Q: What surface of the target does this binder cover? The target is the MRH domain of autophagy-related protein 27 from Candida glabrata, and the binder is a 67-residue minibinder.

Target sequence: LNCKNHNVLSNYNVANKDILLKNELDTPPSKTSEMWYLAPCEDGSRRQRPSECSSDDLMCAIRHVKVDGSDHLTQKLDVHKSAKYEVEEVESGGFDIRFLGVKWGSNTIDATLSYSCDTNLKTDELVTTIWNSEYVLIEMSGPSGCKR

Starting binder: MTEKEKKYLRVIIYVFDPDSTLSDEEKIEILEKIYKSWQKENPGKEPPKFWLAVRQYIYRLKKKLEQ

Folding the sequences together gives this model.
Amino acid sequence: LNCKNHNVLSNYNVANKDILLKNELDTPPSKTSEMWYLAPCEDGSRRQRPSECSSDDLMCAIRHVKVDGSDHLTQKLDVHKSAKYEVEEVESGGFDIRFLGVKWGSNTIDATLSYSCDTNLKTDELVTTIWNSEYVLIEMSGPSGCKR
Amino acid sequence: MTEKEKKYLRVIIYVFDPDSTLSDEEKIEILEKIYKSWQKENPGKEPPKFWLAVRQYIYRLKKKLEQ
């Protein structure tokens, strides 16, 4: 996205470096982790991604299962820089970026990044994730969702 | 279904996902390790029906790899 020239996003200081968000799920006897690499602005730095992720993607999500000493990549979701999108401000503060028609396996889904304001945080932090066959939602809180 | 069984099923769903990034060898490895862990915690118990489906899936994967 061209965040600097977008009529909504230009009112925010959207992070232009990869935000790494980790989500740990309790799946005994295994351990499941989800990692989210987010740099939605076109001038974003995407250089610190693992080899499973491309710097051409605005978002890369990877799910790993660790069991009895071995670690396995089970799922990967990418949002390419050419993805269609909509941006909406939230009345309570912040904004949503909704990527349209994202390919997830054999499905086509929408993926939403939701930014809420928290001036006490130095970086955006994960609040909630939903990742299923119908849609993806990543809710964050931090400086990106604070209007200038 | 018990809460413990739901937790096993979460990972099995990731493995059975036809769109997963897992190789057939990785699927076998994960499923066998999880089943072995269940057996260790439940000695002498008859496995729930979903384990029969998992074992049949493992068998089919192994047959596929022999070709």

A: It covers several strands and their adjoining loops. Binder helix 1 lies against target T27 to P29, R63 and V65, the following loop runs along target L73 to Q75, and helix 2 meets target P29, V67 and H72. All structures and outcomes here are predicted, not measured. Each mutant is built on and compared with the reference, the best design so far.

Q: Can I order Y14W, L22S and I34F together without worrying about losing binding?

A: No, predicted binding drops. In the reference, Y14 rests on target R63, L22 on target H72 and T74, and I34 on target P29. Serine may sacrifice nonpolar contact, or the larger rings may crowd, but the mutant has no reliable pose to check.

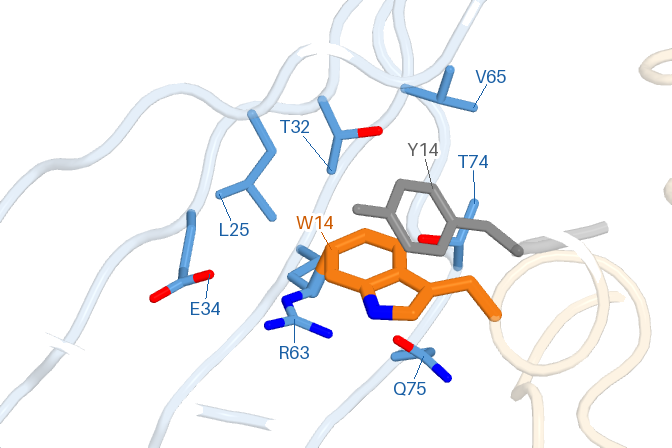
Y14W near target T32, R63, V65 and Q75, with the old side chain gray, the new one orange and target residues blue. Here and below, any dashes link polar atoms that lie close in one sampled model; the text counts only contacts that most of the models share.

Q: Is complex formation favoured or disfavoured by V11N, E29Y and K33Q?

A: Disfavoured, in the prediction. Beforehand, V11 sits against target T27 and V65, while E29 and K33 hydrogen-bond to target S70. A polar amide may suit the valine's spot poorly, but the new placement is uncertain and the substitutions cannot be separated.

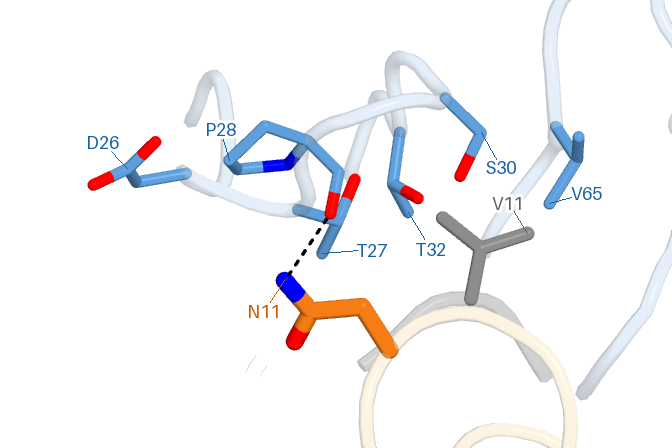
V11N near target T27, T32 and V65.

Q: After K7Y, R10L and I34L, does it bind more or less avidly?

A: Apparently neither; predicted binding looks unchanged. Y7 gives up the lysine's salt bridge to target D26 and lies on target T27 and P28. L10 only grazes the target, and L34 still meets target P29. That salt bridge seems replaceable.

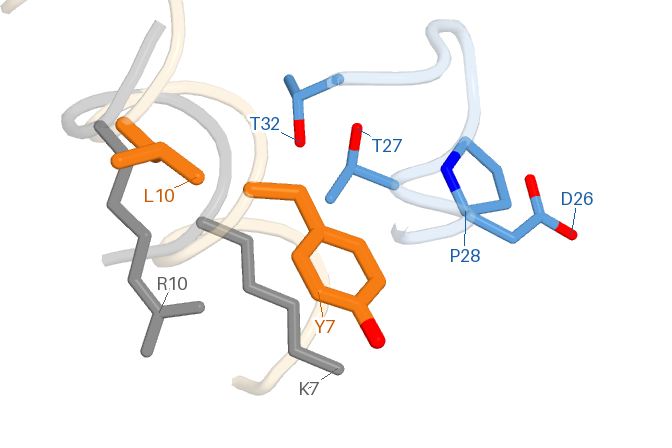
K7Y and R10L beside target D26, T27, P28 and T32.

Q: Can I order D19N with T21V without losing binding?

A: Yes, binding is predicted to improve, and this becomes the reference. In the loop, N19 adds contact with target W104. V21 lacks the threonine's hydrogen-bonding hydroxyl but keeps its backbone bond to target T74, and binder S20 gains a hydrogen bond there. A neutral amide and a branched nonpolar side chain may fit this edge better, though neither earns credit alone.

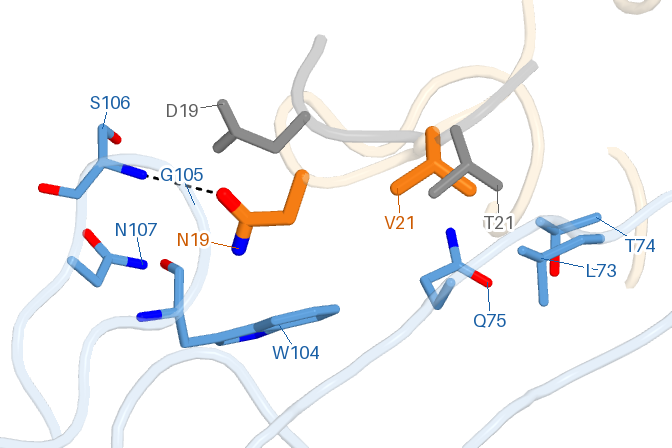
T21V and D19N with target L73, T74, W104 and G105.

Q: Do Y14W and P18K favour or disfavour the complex?

A: Neither, as modelled. W14 spreads onto target L25, T27 and V65, and K18 brushes target G105 and S106. However, binder D17, N19 and S20 lose hydrogen bonds to the target, perhaps cancelling the extra packing.

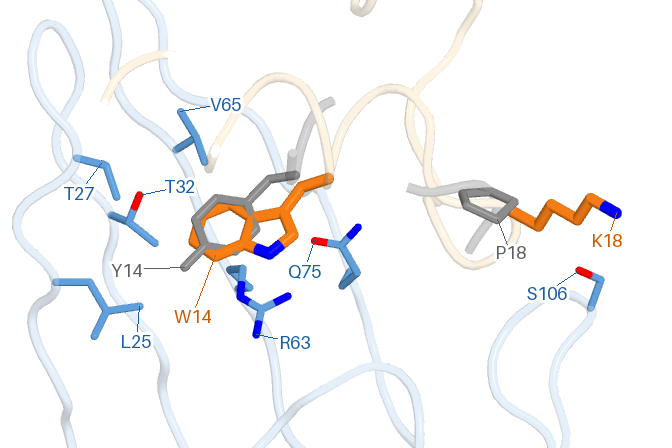
Y14W and P18K with target T32, R63, V65 and S106.

Q: Is binding more or less avid after K4R, K7N and P18K?

A: Slightly more avid, by prediction, so all three are carried forward. R4 makes no lasting contact, position 7 moves from target P28 to T27, and K18 skims target G105 to N107. Binder Y14 gains target V65, but other contacts disappear, leaving the small gain unexplained.

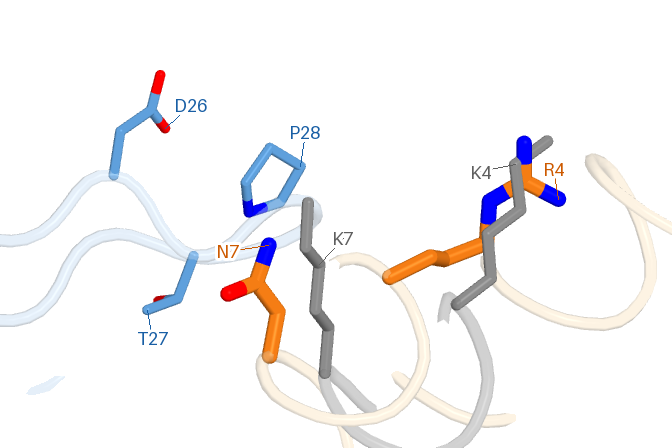
K7N and K4R with target D26, T27 and P28.

Q: Could I order K18Y, V21H and E26Y without risking binding?

A: No, predicted binding falls sharply. The reference pairs the backbone of V21 with target T74 and hydrogen-bonds E26 to target H72. Bulky rings might disturb that stretch, though the mutant cannot be placed with confidence.

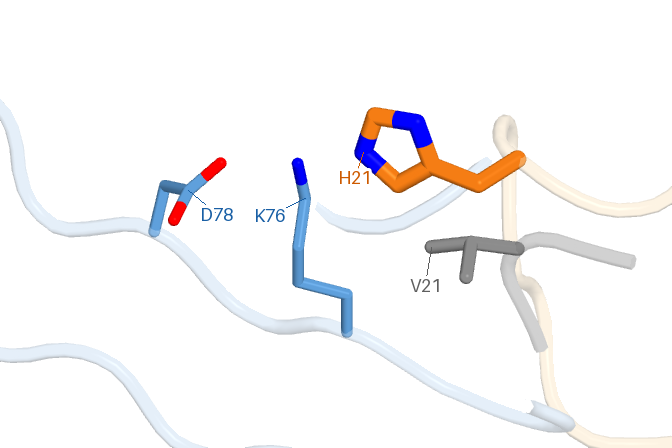
V21H near target K76 and D78, with the old binder laid onto the new pose.

Q: Is complex formation favoured by N7K and N19D?

A: It is predicted to be disfavoured. Both restore starting residues: K7 regains its salt bridge to target D26, and D19 hydrogen-bonds to target W104 and G105. Yet binder V11 leaves target V65, and helix 2 loses hydrogen bonds to target H72 and S70, which may outweigh those gains.

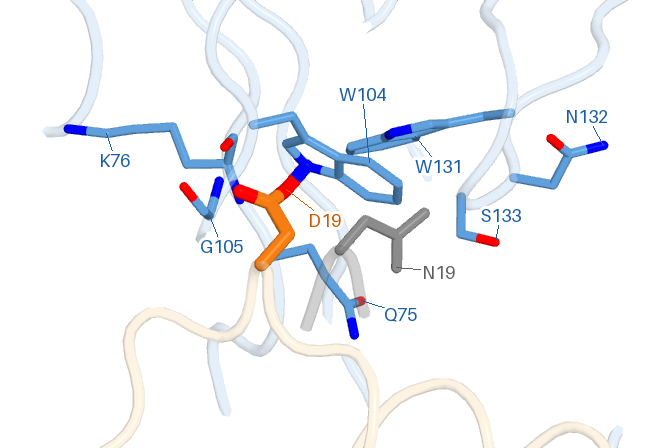
N19D near target Q75, W104 and G105.

Q: With N7L, K18P and E26K, does it bind more or less avidly?

A: Far less avidly, the prediction suggests, and no dependable pose emerges. E26K reverses the charge facing target H72 and removes a hydrogen-bond acceptor. That is a plausible cause, but the other substitutions may contribute.

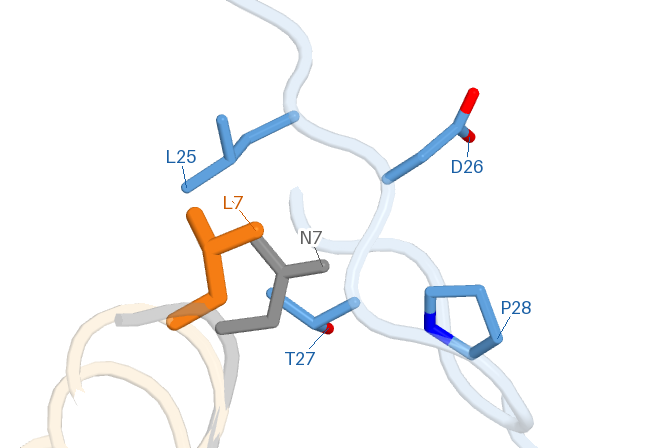
N7L beside target L25, D26, T27 and P28.

Q: Can I order N7F, S20A and I34L and keep binding?

A: No, a large loss is predicted. In the reference, N7 touches target T27, S20 lies near target T74, and I34 meets target P29 and V67. The new arrangement is unresolved. I34L is tolerated in an earlier mutant, which tentatively points to the other two.

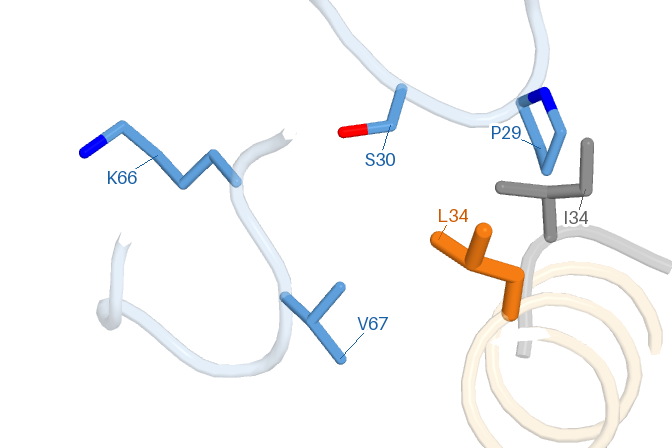
I34L near target P29, S30 and V67.

Q: Does Q56E alone favour or disfavour the complex?

A: It strongly disfavours it, as computed. Neither residue at this helix 3 position holds onto the target, yet the binder moves: its I12 takes up target P29 and V65, which binder Y8 and V11 release. The added charge may act indirectly; local contacts don't explain it.

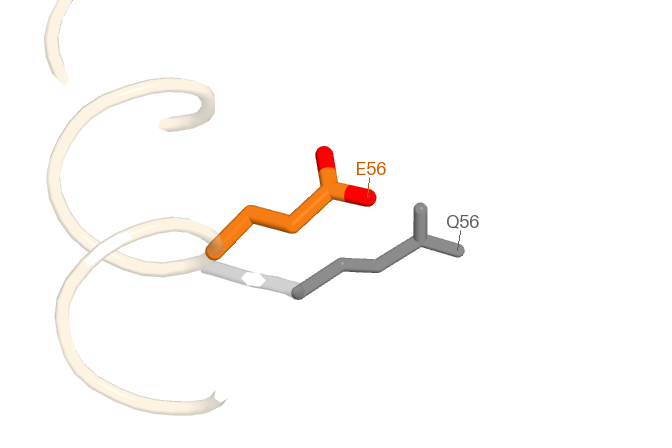
Q56E, with no target residue near enough to draw.

Q: After Y14Q and E29K, is binding more or less avid?

A: Neither, by prediction. Q14 loses the ring's contacts with target T32, R63 and V65 but keeps the backbone bond to target Q75, while K29 lets go of target S70. The binder shifts, and a new salt bridge from its R4 to target D26 may help compensate.

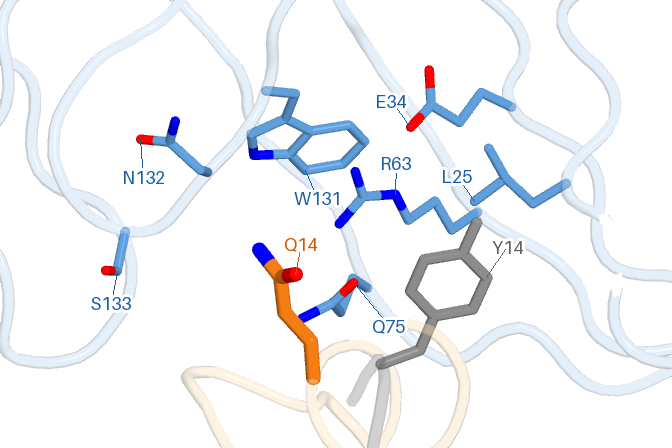
Y14Q near target E34, R63 and Q75.

Q: Can I order R10L with V21P without losing binding?

A: No, binding is expected to drop. L10 touches target L25, as the arginine does. P21 stays against target L73 and T74, but the backbone hydrogen bond disappears and the binder shifts. Proline's missing amide hydrogen and constrained backbone make it the likelier cause.

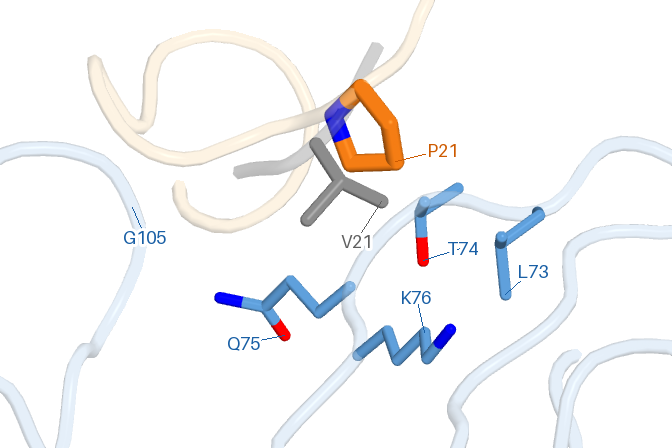
V21P beside target L73, T74 and Q75.

Q: Is the complex favoured or disfavoured by Y14W on its own?

A: Slightly favoured in the prediction, and this is the new reference. Tryptophan keeps the tyrosine's contacts with target T32, R63, V65 and Q75 and also reaches target S33. Binder D17 regains its hydrogen bond to target Q75. The broader ring probably covers these strands a little better in this background.

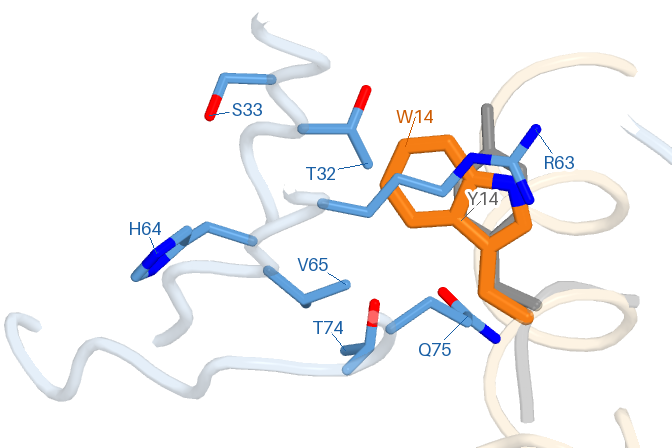
Y14W against target T32, S33, R63 and V65.

Q: Does V21H alone make it bind more or less avidly?

A: Less avidly, as modelled. H21 retains the backbone bond to target T74, but its packing moves from there to target Q75 and K76, and binder S20 loses its hydrogen bond. The ring may be too large for the loop to sit snugly.

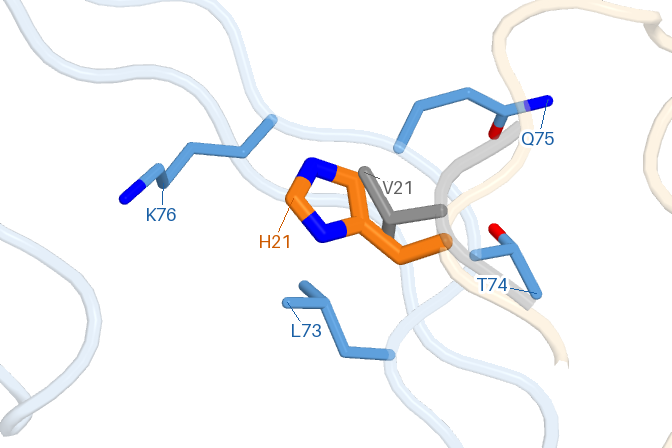
V21H with target L73, T74, Q75 and K76.

Q: Could I order V11Y without worrying about binding?

A: No, predicted binding weakens. V11 rests on target V65, whereas tyrosine reaches target L25 and T27 and hydrogen-bonds to target T32. The binder moves, and its W14 loses target T32 and S33. The extra bulk seems to displace helix 1.

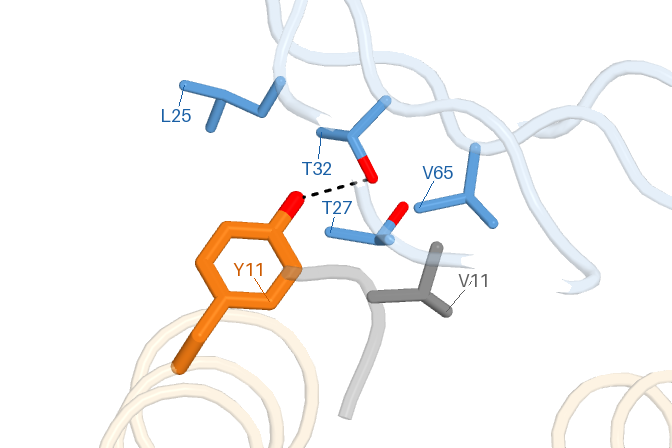
V11Y near target L25, T27, T32 and V65, with the old binder laid onto the new pose.

Q: Do R10L and W14R favour or disfavour complex formation?

A: Neither; modelled formation is about the same. L10 keeps contact with target T32. R14 comes close to the like charge of target R63 but hydrogen-bonds to the backbone of target S33 and H64, possibly offsetting the repulsion.

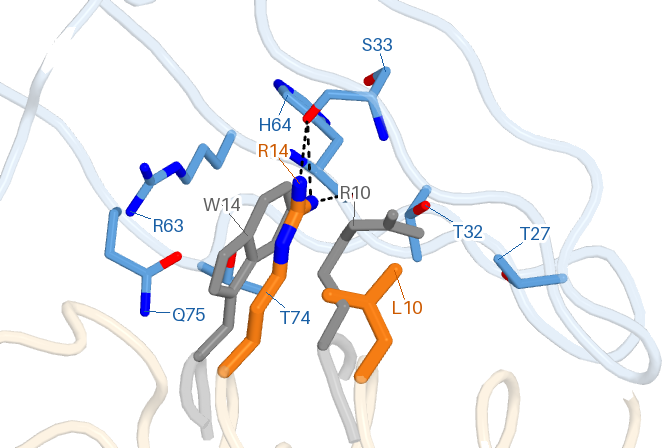
W14R and R10L with target T32, S33, R63 and H64.

Q: After I34L, S37L and R55L, does it bind more or less avidly?

A: Predicted binding looks unchanged. L34 settles more fully on target V67, L37 meets target P29 as the serine does, and position 55 still has no stable contact. Binder K33 loses its packing against target V67, so the leucines may merely redistribute contact.

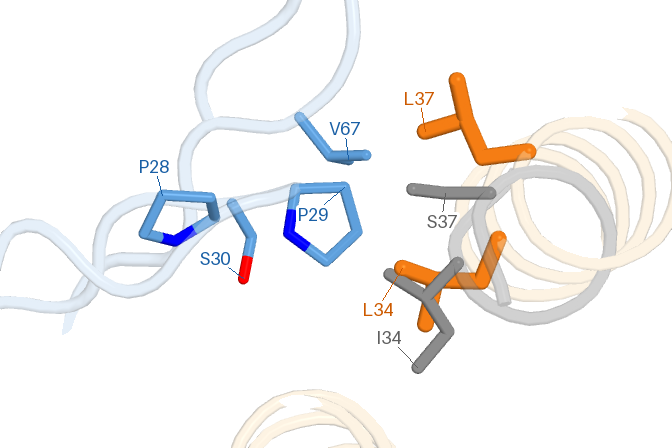
I34L and S37L near target P28, P29 and V67.

Q: Can I order just S37L without losing binding?

A: Yes, predicted binding holds steady, and the reference stays. Either side chain lies against target P29, with minor rearrangements elsewhere, so extra nonpolar surface here apparently adds little.

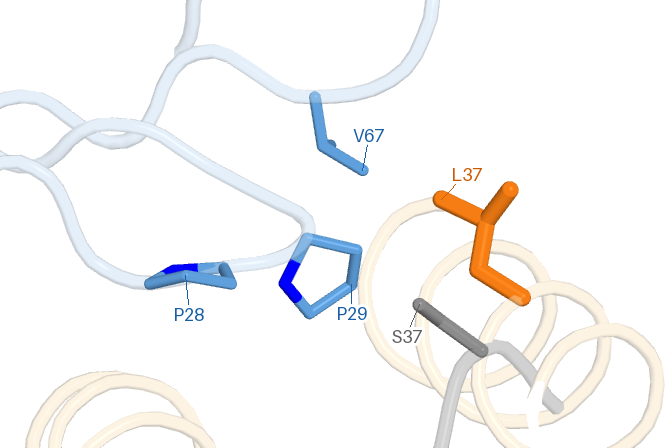
S37L beside target P28, P29 and V67.

Q: Which design comes out best overall?

A: The one carrying K4R, K7N, Y14W, P18K, D19N and T21V. Its predicted binding is far better than the starting binder's, though confidence in its interface is only moderate.

Final sequence: MTEREKNYLRVIIWVFDKNSVLSDEEKIEILEKIYKSWQKENPGKEPPKFWLAVRQYIYRLKKKLEQ

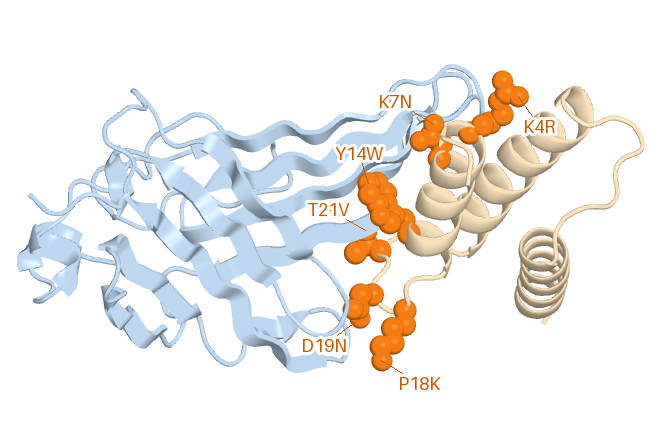
The whole final complex, with the target pale blue, the binder pale orange and side chains that differ from the start as orange spheres.

Q: What does this target want from a binder?

A: The predictions favour a loop whose backbone pairs with target T74, with compact valine at binder position 21 and neutral asparagine at 19, beside target W104. On helix 1, they favour small, nonpolar V11 against target V65. Tryptophan at 14 has a slight edge over tyrosine, though glutamine and arginine are tolerated in combinations. On helix 2, E26 and I30 meet target H72 and, like loop residue L22, seem worth keeping, although none is tested alone. Position 37 accepts serine or leucine against target P29.

The predictions argue against tyrosine at 11, histidine and probably proline at 21, and glutamate at 56, even though that position makes no lasting contact with the target.